# Reshaping a minibinder's interface with MsrA

We begin with a 74-residue minibinder that lays two helices against its target, the peptide methionine sulfoxide reductase MsrA.

Here is the target: MSDAANEPQGTAVPGAERPERTEVATFGAGCFWKPEALYREVPGVVDTAVGYEGGHVANPSYEQVCSGTTGHAEVVRVTYDPEKVSYEELLDRFWDMHDPTQVNRQGPDIGDQYRTVIFTHTPEQEEAAQASKAERQKQYRDPIATSIEPATGFWMAEGYHQCYFEQRRSGSGLLGSLLGR

And here is the starting design: SEEGLTPEERRQRNLERYTIGFIAQVRKFQAALAYYLELRRTGSGSPEELEDERERLPGYIDLIIYSFRQIERQ

Co-folded model of the target and the binder:
């Protein structure tokens, strides 16, 4: 059982009630800015964070990940209330938000950092992800390229990446603070 | 990690990392810009997609500038 006080917390979804028990799902669907924005709109999601997972470099920087040498994917970590939204519903949103047949890229974003991937936190999540992938494959001519892998550790991305679209729309993004604005 | 590095060795490592990052970010910006301009030219994609792709571009510019300033500081 992880102690919430010792884990890096994501950014709370405004107005979301945080229940006593939450669950965590982790997805890579290309550049992590848009997937985070989309999951923050889902009723039952209580916080999100963007970061890096699946590679071999500990505590990576965005610059290191962009070099293509770390093995990390850009991912969104979704903390949710299982009484309000199921993992299967999060999987359906995952398939709908990107082209899962692209290999080591998503649209114009080329590199293994943009690969389609599901990092599973429990055997139940692995089973659900495999079943969901098999069912979704019926909708695609090309093979779904999404890998389903055990979660091995999430590395929080820099603050200027968190809630990127929300920050820009507010006019006071964390990137401005980084650059001294 | 900074373990066992002299100040000069740390400076050279930082220079290399920021230089690699700078080049990668310029290439990503070029691809993102080309994609946005193509969406705009063809009218393909939803209005939301077009806006999202447009809003990504300044973020890459800021990261490019940040990386360049770090290079200068080495």

Every structure we discuss is modeled, so every effect on binding is a prediction, not a measurement.

On the binder's first helix, Y18, I20, K28 and Y35 rest against target E63, S67, C66 and P108, respectively. The second helix makes salt bridges through D52, E55 and R56. Further along it, binder L63 sits among target Y62, Y160 and H161, and binder Y66 meets target L178. We compare each variant with the best design so far, which we call the template.

## A31Y+E55V+R56Y

Following these substitutions, the binder is predicted to hold the target more weakly. Binder Y31 reaches target I110, and binder Y56 spreads across target C31, W33, K34 and F165. But the salt bridges from binder E55 to target R169 and from binder R56 to target D109 both disappear. Those losses may outweigh the new packing, though we cannot single out one substitution. We keep the starting design.

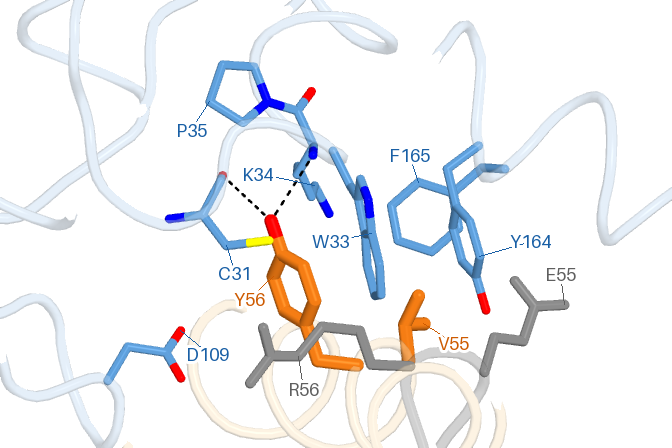
R56Y and E55V near target W33, D109 and F165, with old side chains gray, new ones orange and target residues blue. These views use one predicted model apiece and draw its polar contacts as dashes; some don't hold up in repeat predictions, and the text doesn't count them.

## Q25N+P58D+Y60R

In the model, this combination appears beneficial to binding. Where binder Y60 only grazes the surface, R60 forms a salt bridge with target D109 and hydrogen bonds with target Y62 and Y114. Binder D58 keeps the proline's contact with target R168 and adds a salt bridge, while N25 stays marginal. Matching charges plausibly explain the gain, and this variant becomes the template.

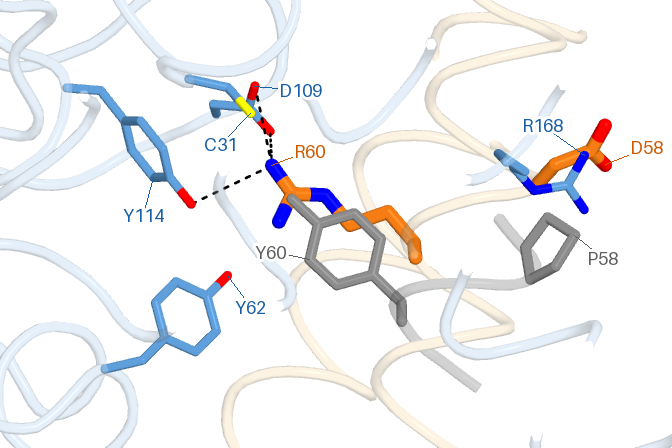
Y60R and P58D with target Y62, D109, Y114 and R168.

## K28L

With K28L, predicted affinity goes up. The binder's lysine touches target C66 and hydrogen bonds to target Q113 and Y114; leucine instead lies against target D109 and Y114. Binder N25 also gains a hydrogen bond to target Y62. Why might giving up the lysine's hydrogen bonds help? Stripping water from a charged group is costly, and leucine may fill this space more cheaply. We carry L28 forward.

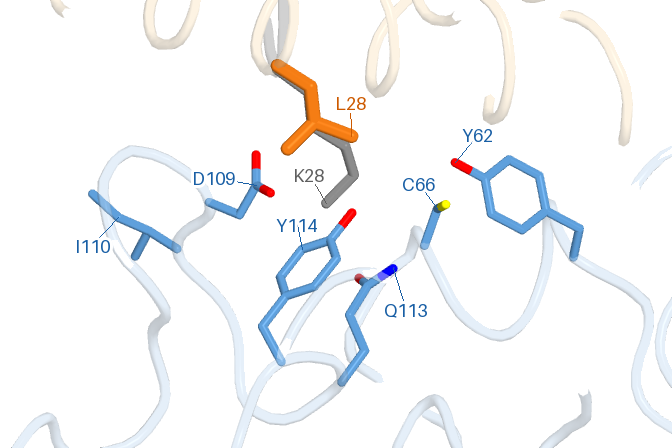
K28L among target C66, D109, Q113 and Y114.

## Y18F+E55D

This pair leaves the modeled complex about as stable as before. Binder F18 rests on target E63 just as tyrosine does, and the shorter D55 still reaches target F165. Neither the hydroxyl nor the extra methylene seems to matter much here. The template stays as it is.

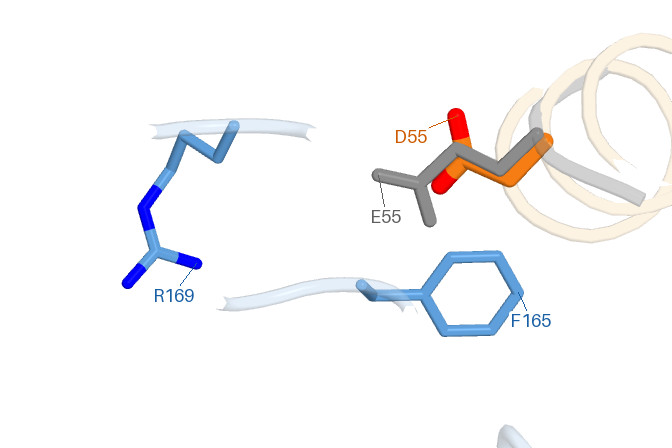
E55D beside target F165 and R169.

## Y18D+D58A+R60A

These substitutions in the binder are expected to lower affinity sharply. No reliable pose emerges, so we can reason only from the old contacts. The alanines cannot form the salt bridges to target R168 and D109, and binder D18 would put an acid beside target E63. Any of these could contribute, and we keep none.

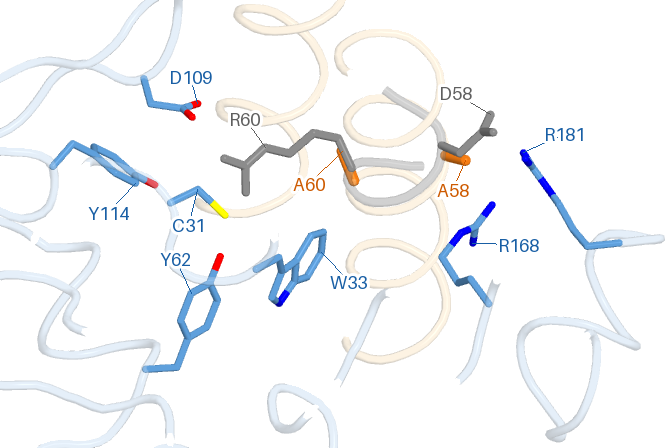
R60A and D58A with target Y62, D109 and R168.

## Y35F+G59Y+R60E

Computed affinity after these changes stands far below the template's, and the binder's placement is again uncertain. In the template, binder G59 lies close to target W33, Y164 and R168, where a tyrosine may not fit. R60E reverses the charge facing target D109. Y35F, which preserves the ring used against target P108, looks milder, but we cannot separate the effects. The template holds.

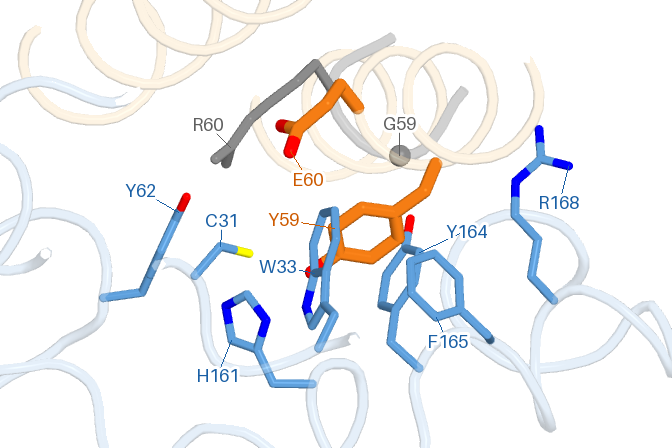
G59Y and R60E near target W33, Y62, Y164 and R168, with the variant laid onto the template's pose.

## D58W+I65L

Following D58W+I65L, predicted binding is much weaker, with no dependable pose to inspect. Tryptophan replaces the binder acid that pairs with target R168, removing charge and adding bulk. Binder I65 has no consistent target contact in the template, which makes D58W the likelier cause, although that is an inference. We set both aside.

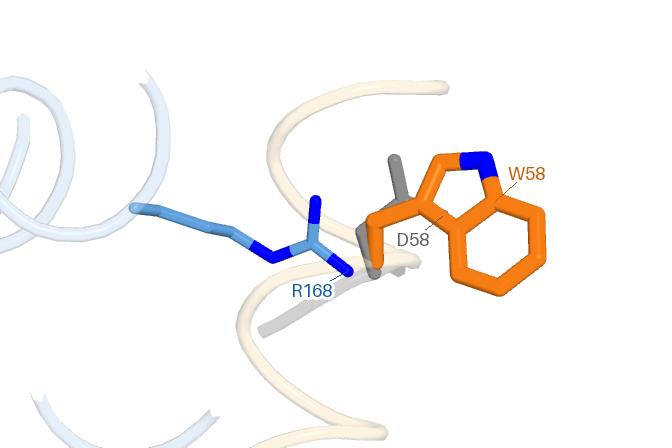
D58W beside target R168, with the variant superimposed on the template's pose.

## R56Y+S67H

This pair appears to benefit modeled binding. Binder Y56 exchanges the arginine's salt bridge with target D109 for a hydrogen bond, and settles against target C31, W33 and D109. Binder S67 has no lasting partner, whereas H67 reaches target Y62 and hydrogen bonds to target E63. Meanwhile, binder R60 loses its own bridge to target D109 and gains contact with target W33.

Both rings plausibly help by covering more surface, and both join the template. Recall that R56Y also occurs in our first variant: a losing combination does not condemn each of its members.

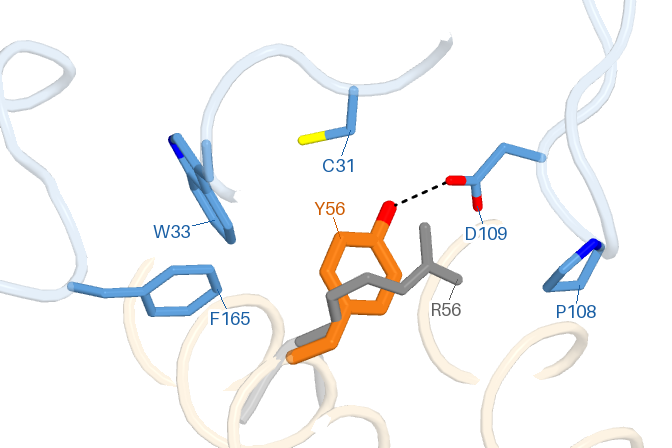
R56Y with target C31, W33 and D109.

## Y18F+F29Y

Here predicted affinity is essentially flat. Binder position 18 again touches target E63 with or without its hydroxyl, and position 29 makes no sustained target contact with either ring. With little changing at the interface, we keep the template.

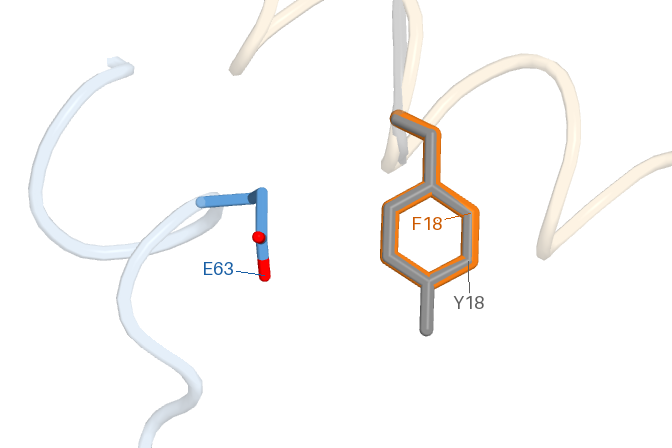
Y18F against target E63.

## L28N+Y66I

The computed outcome of this pair is a less stable complex. Binder N28 offers a hydrogen bond to target Y114 in place of leucine's packing on target D109 and Y114. Binder I66 retains target Y160 and L178 but trades L175 for L179. Binder R60 even recovers its salt bridge to target D109, without making up the difference. The result fits a preference for a nonpolar side chain at binder position 28, though losing the ring at 66 may also count. Neither is retained.

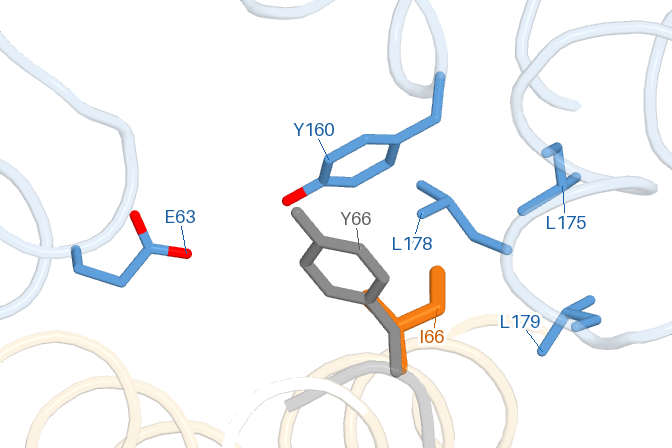
Y66I among target Y160, L175, L178 and L179.

## Y18A+R60E

Y18A+R60E is expected to reduce affinity greatly. Binder A18 loses the tyrosine's contact with target E63, and binder E60 keeps neither the arginine's packing on target W33 nor its hydrogen bond to target Y62. The whole binder shifts, and its R17 loses a salt bridge to target E63. Repulsion between the new glutamate and target D109 may contribute. We stay with the template.

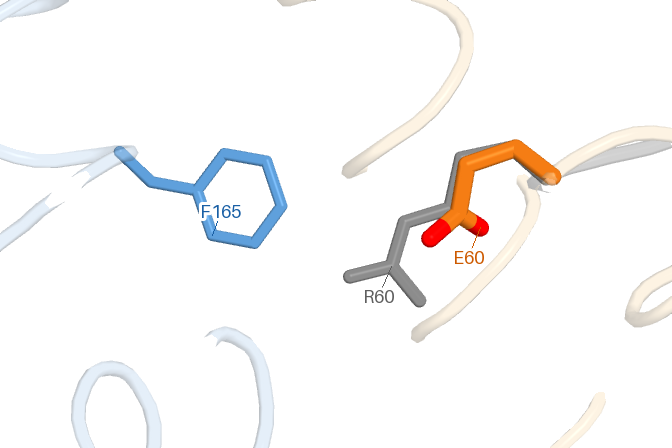
R60E with target F165, the old binder laid onto the new pose.

## R17N+R60I+L63V

Predicted affinity after these substitutions stands below the template's. Each side chain gets shorter. Binder N17 cannot sustain the salt bridge to target E63. Binder I60 merely brushes target W33 and cannot hydrogen bond to target Y62. Binder V63 still meets target W33 but no longer reaches target Y160 or Y164. Lost reach is a reasonable reading, and the template is unchanged.

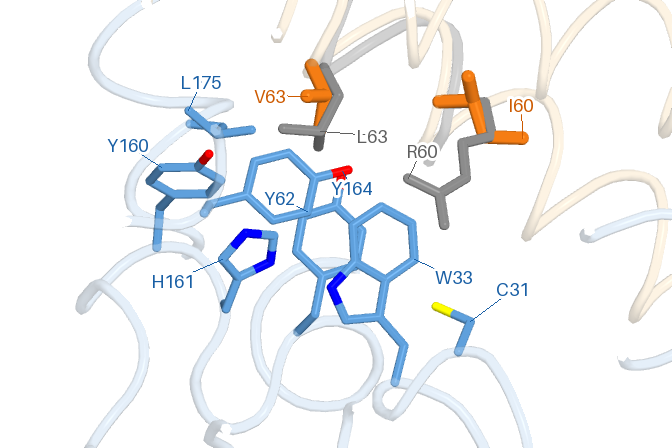
L63V and R60I with target W33, Y62, Y160 and Y164.

## R60K+L63I+Y66N

Following these changes, the modeled binder holds on far more weakly. Binder K60 preserves the hydrogen bond to target Y62 but loses target W33, while I63 remains among the target's aromatic rings. Binder N66, however, abandons target Y160, L175 and L178 altogether. A small polar side chain is a poor match for that hydrophobic patch, so Y66N is a leading suspect, though it is not tested alone. We discard the variant.

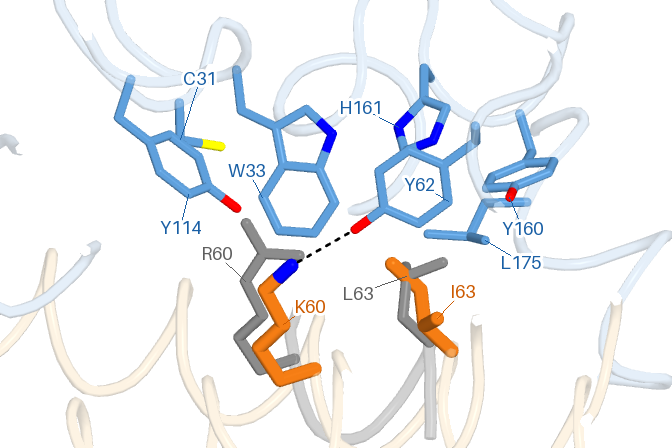
L63I and R60K near target W33, Y62 and Y160.

## R17P+R60D+D62E

This set appears severely detrimental to predicted binding, and it yields no trustworthy pose. Proline removes the binder's salt bridge to target E63 and may disturb the first helix. Binder D60 would bring negative charge toward target D109. Lengthening binder D62 could upset its hydrogen bond to target Y164 and salt bridge to target R168. These remain possibilities, and the template stands.

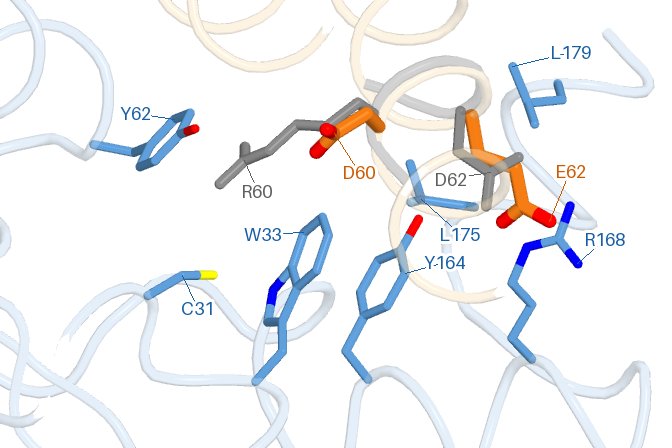
D62E and R60D near target W33, Y62, Y164 and R168, with the variant placed on the template's pose.

## R69E

With R69E, computed affinity stays about level. The binder's arginine has no regular target partner, and the glutamate only skims target L178. Binder I65 picks up contact with target L175, to no clear advantage. Charge reversal seems tolerable here at the rim, but we do not carry it forward.

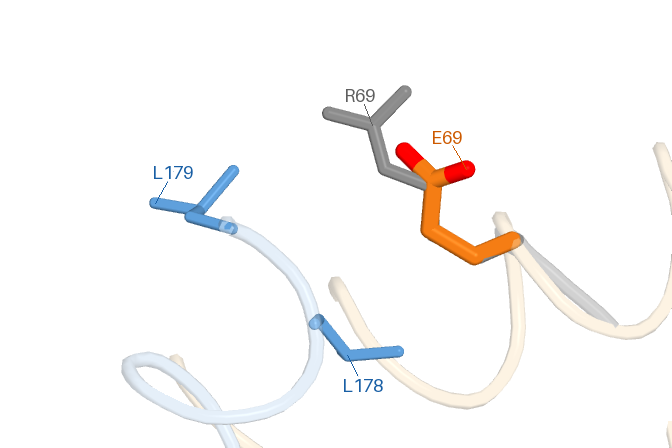
R69E near target L178 and L179.

## D58K+Y66E

These substitutions are predicted to destabilize the complex. Binder K58 loses the salt bridge to target R168, whose charge it now shares. Binder E66 leaves the patch of target Y160, L175 and L178, where a carboxylate would be costly to bury. Both losses probably contribute, and we keep the template.

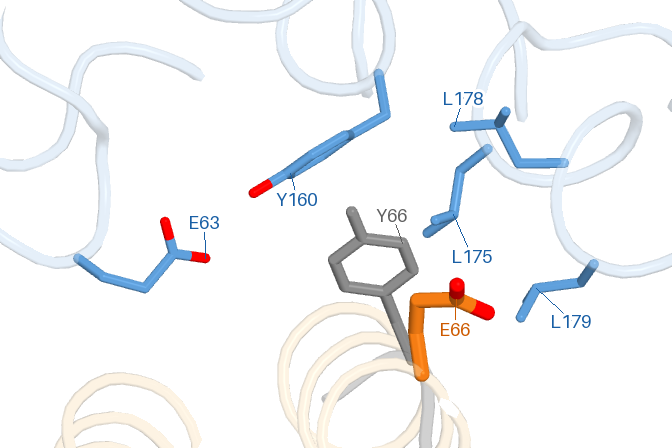
Y66E with target Y160, L175 and L178.

## Q25N+K28L+R56Y+P58D+Y60R+S67H

Our best design overall is the template established by R56Y+S67H, which also carries Q25N+P58D+Y60R and K28L. Its predicted binding is far better than the starting design's, and its interface is modeled with confidence.

Here is its sequence: SEEGLTPEERRQRNLERYTIGFIANVRLFQAALAYYLELRRTGSGSPEELEDEREYLDGRIDLIIYHFRQIERQ

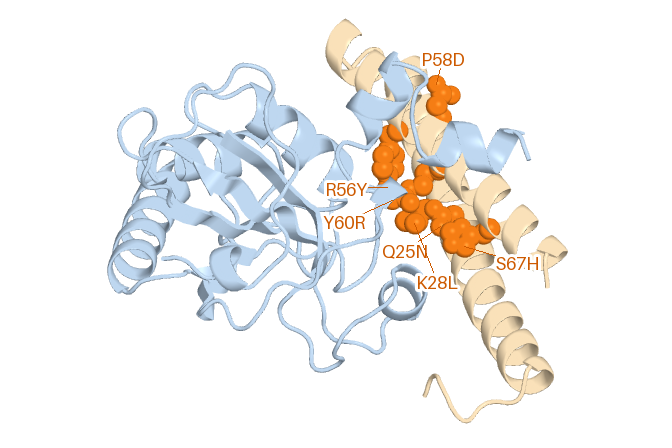
The whole final complex, with the target pale blue, the binder pale orange and side chains that differ from the start as orange spheres.

So what does MsrA want from a binder? On the second helix, the predictions favor arginine at 60, long enough to lie against target W33 and hydrogen bond to target Y62. Every variant that replaces it fares worse, although always alongside other substitutions. Around it, they favor tyrosine at 56, leucine at 63 among the target's aromatic rings, tyrosine at 66 on the hydrophobic patch, and histidine at 67 beside target E63. Binder acids at 52, 55, 58 and 62 complement target K34, R168 and R169.

On the first helix, leucine at 28 is the one predicted gain we can assign to a single substitution. Binder R17 and an aromatic ring at 18, either tyrosine or phenylalanine, meet target E63, while positions 29 and 69 seem permissive.

With the caution that these lessons come from combined changes, the predictions argue against an acid or a short side chain at binder position 60, losing the acid at 58, bulk at 59, and small polar or charged side chains at 28 and 66.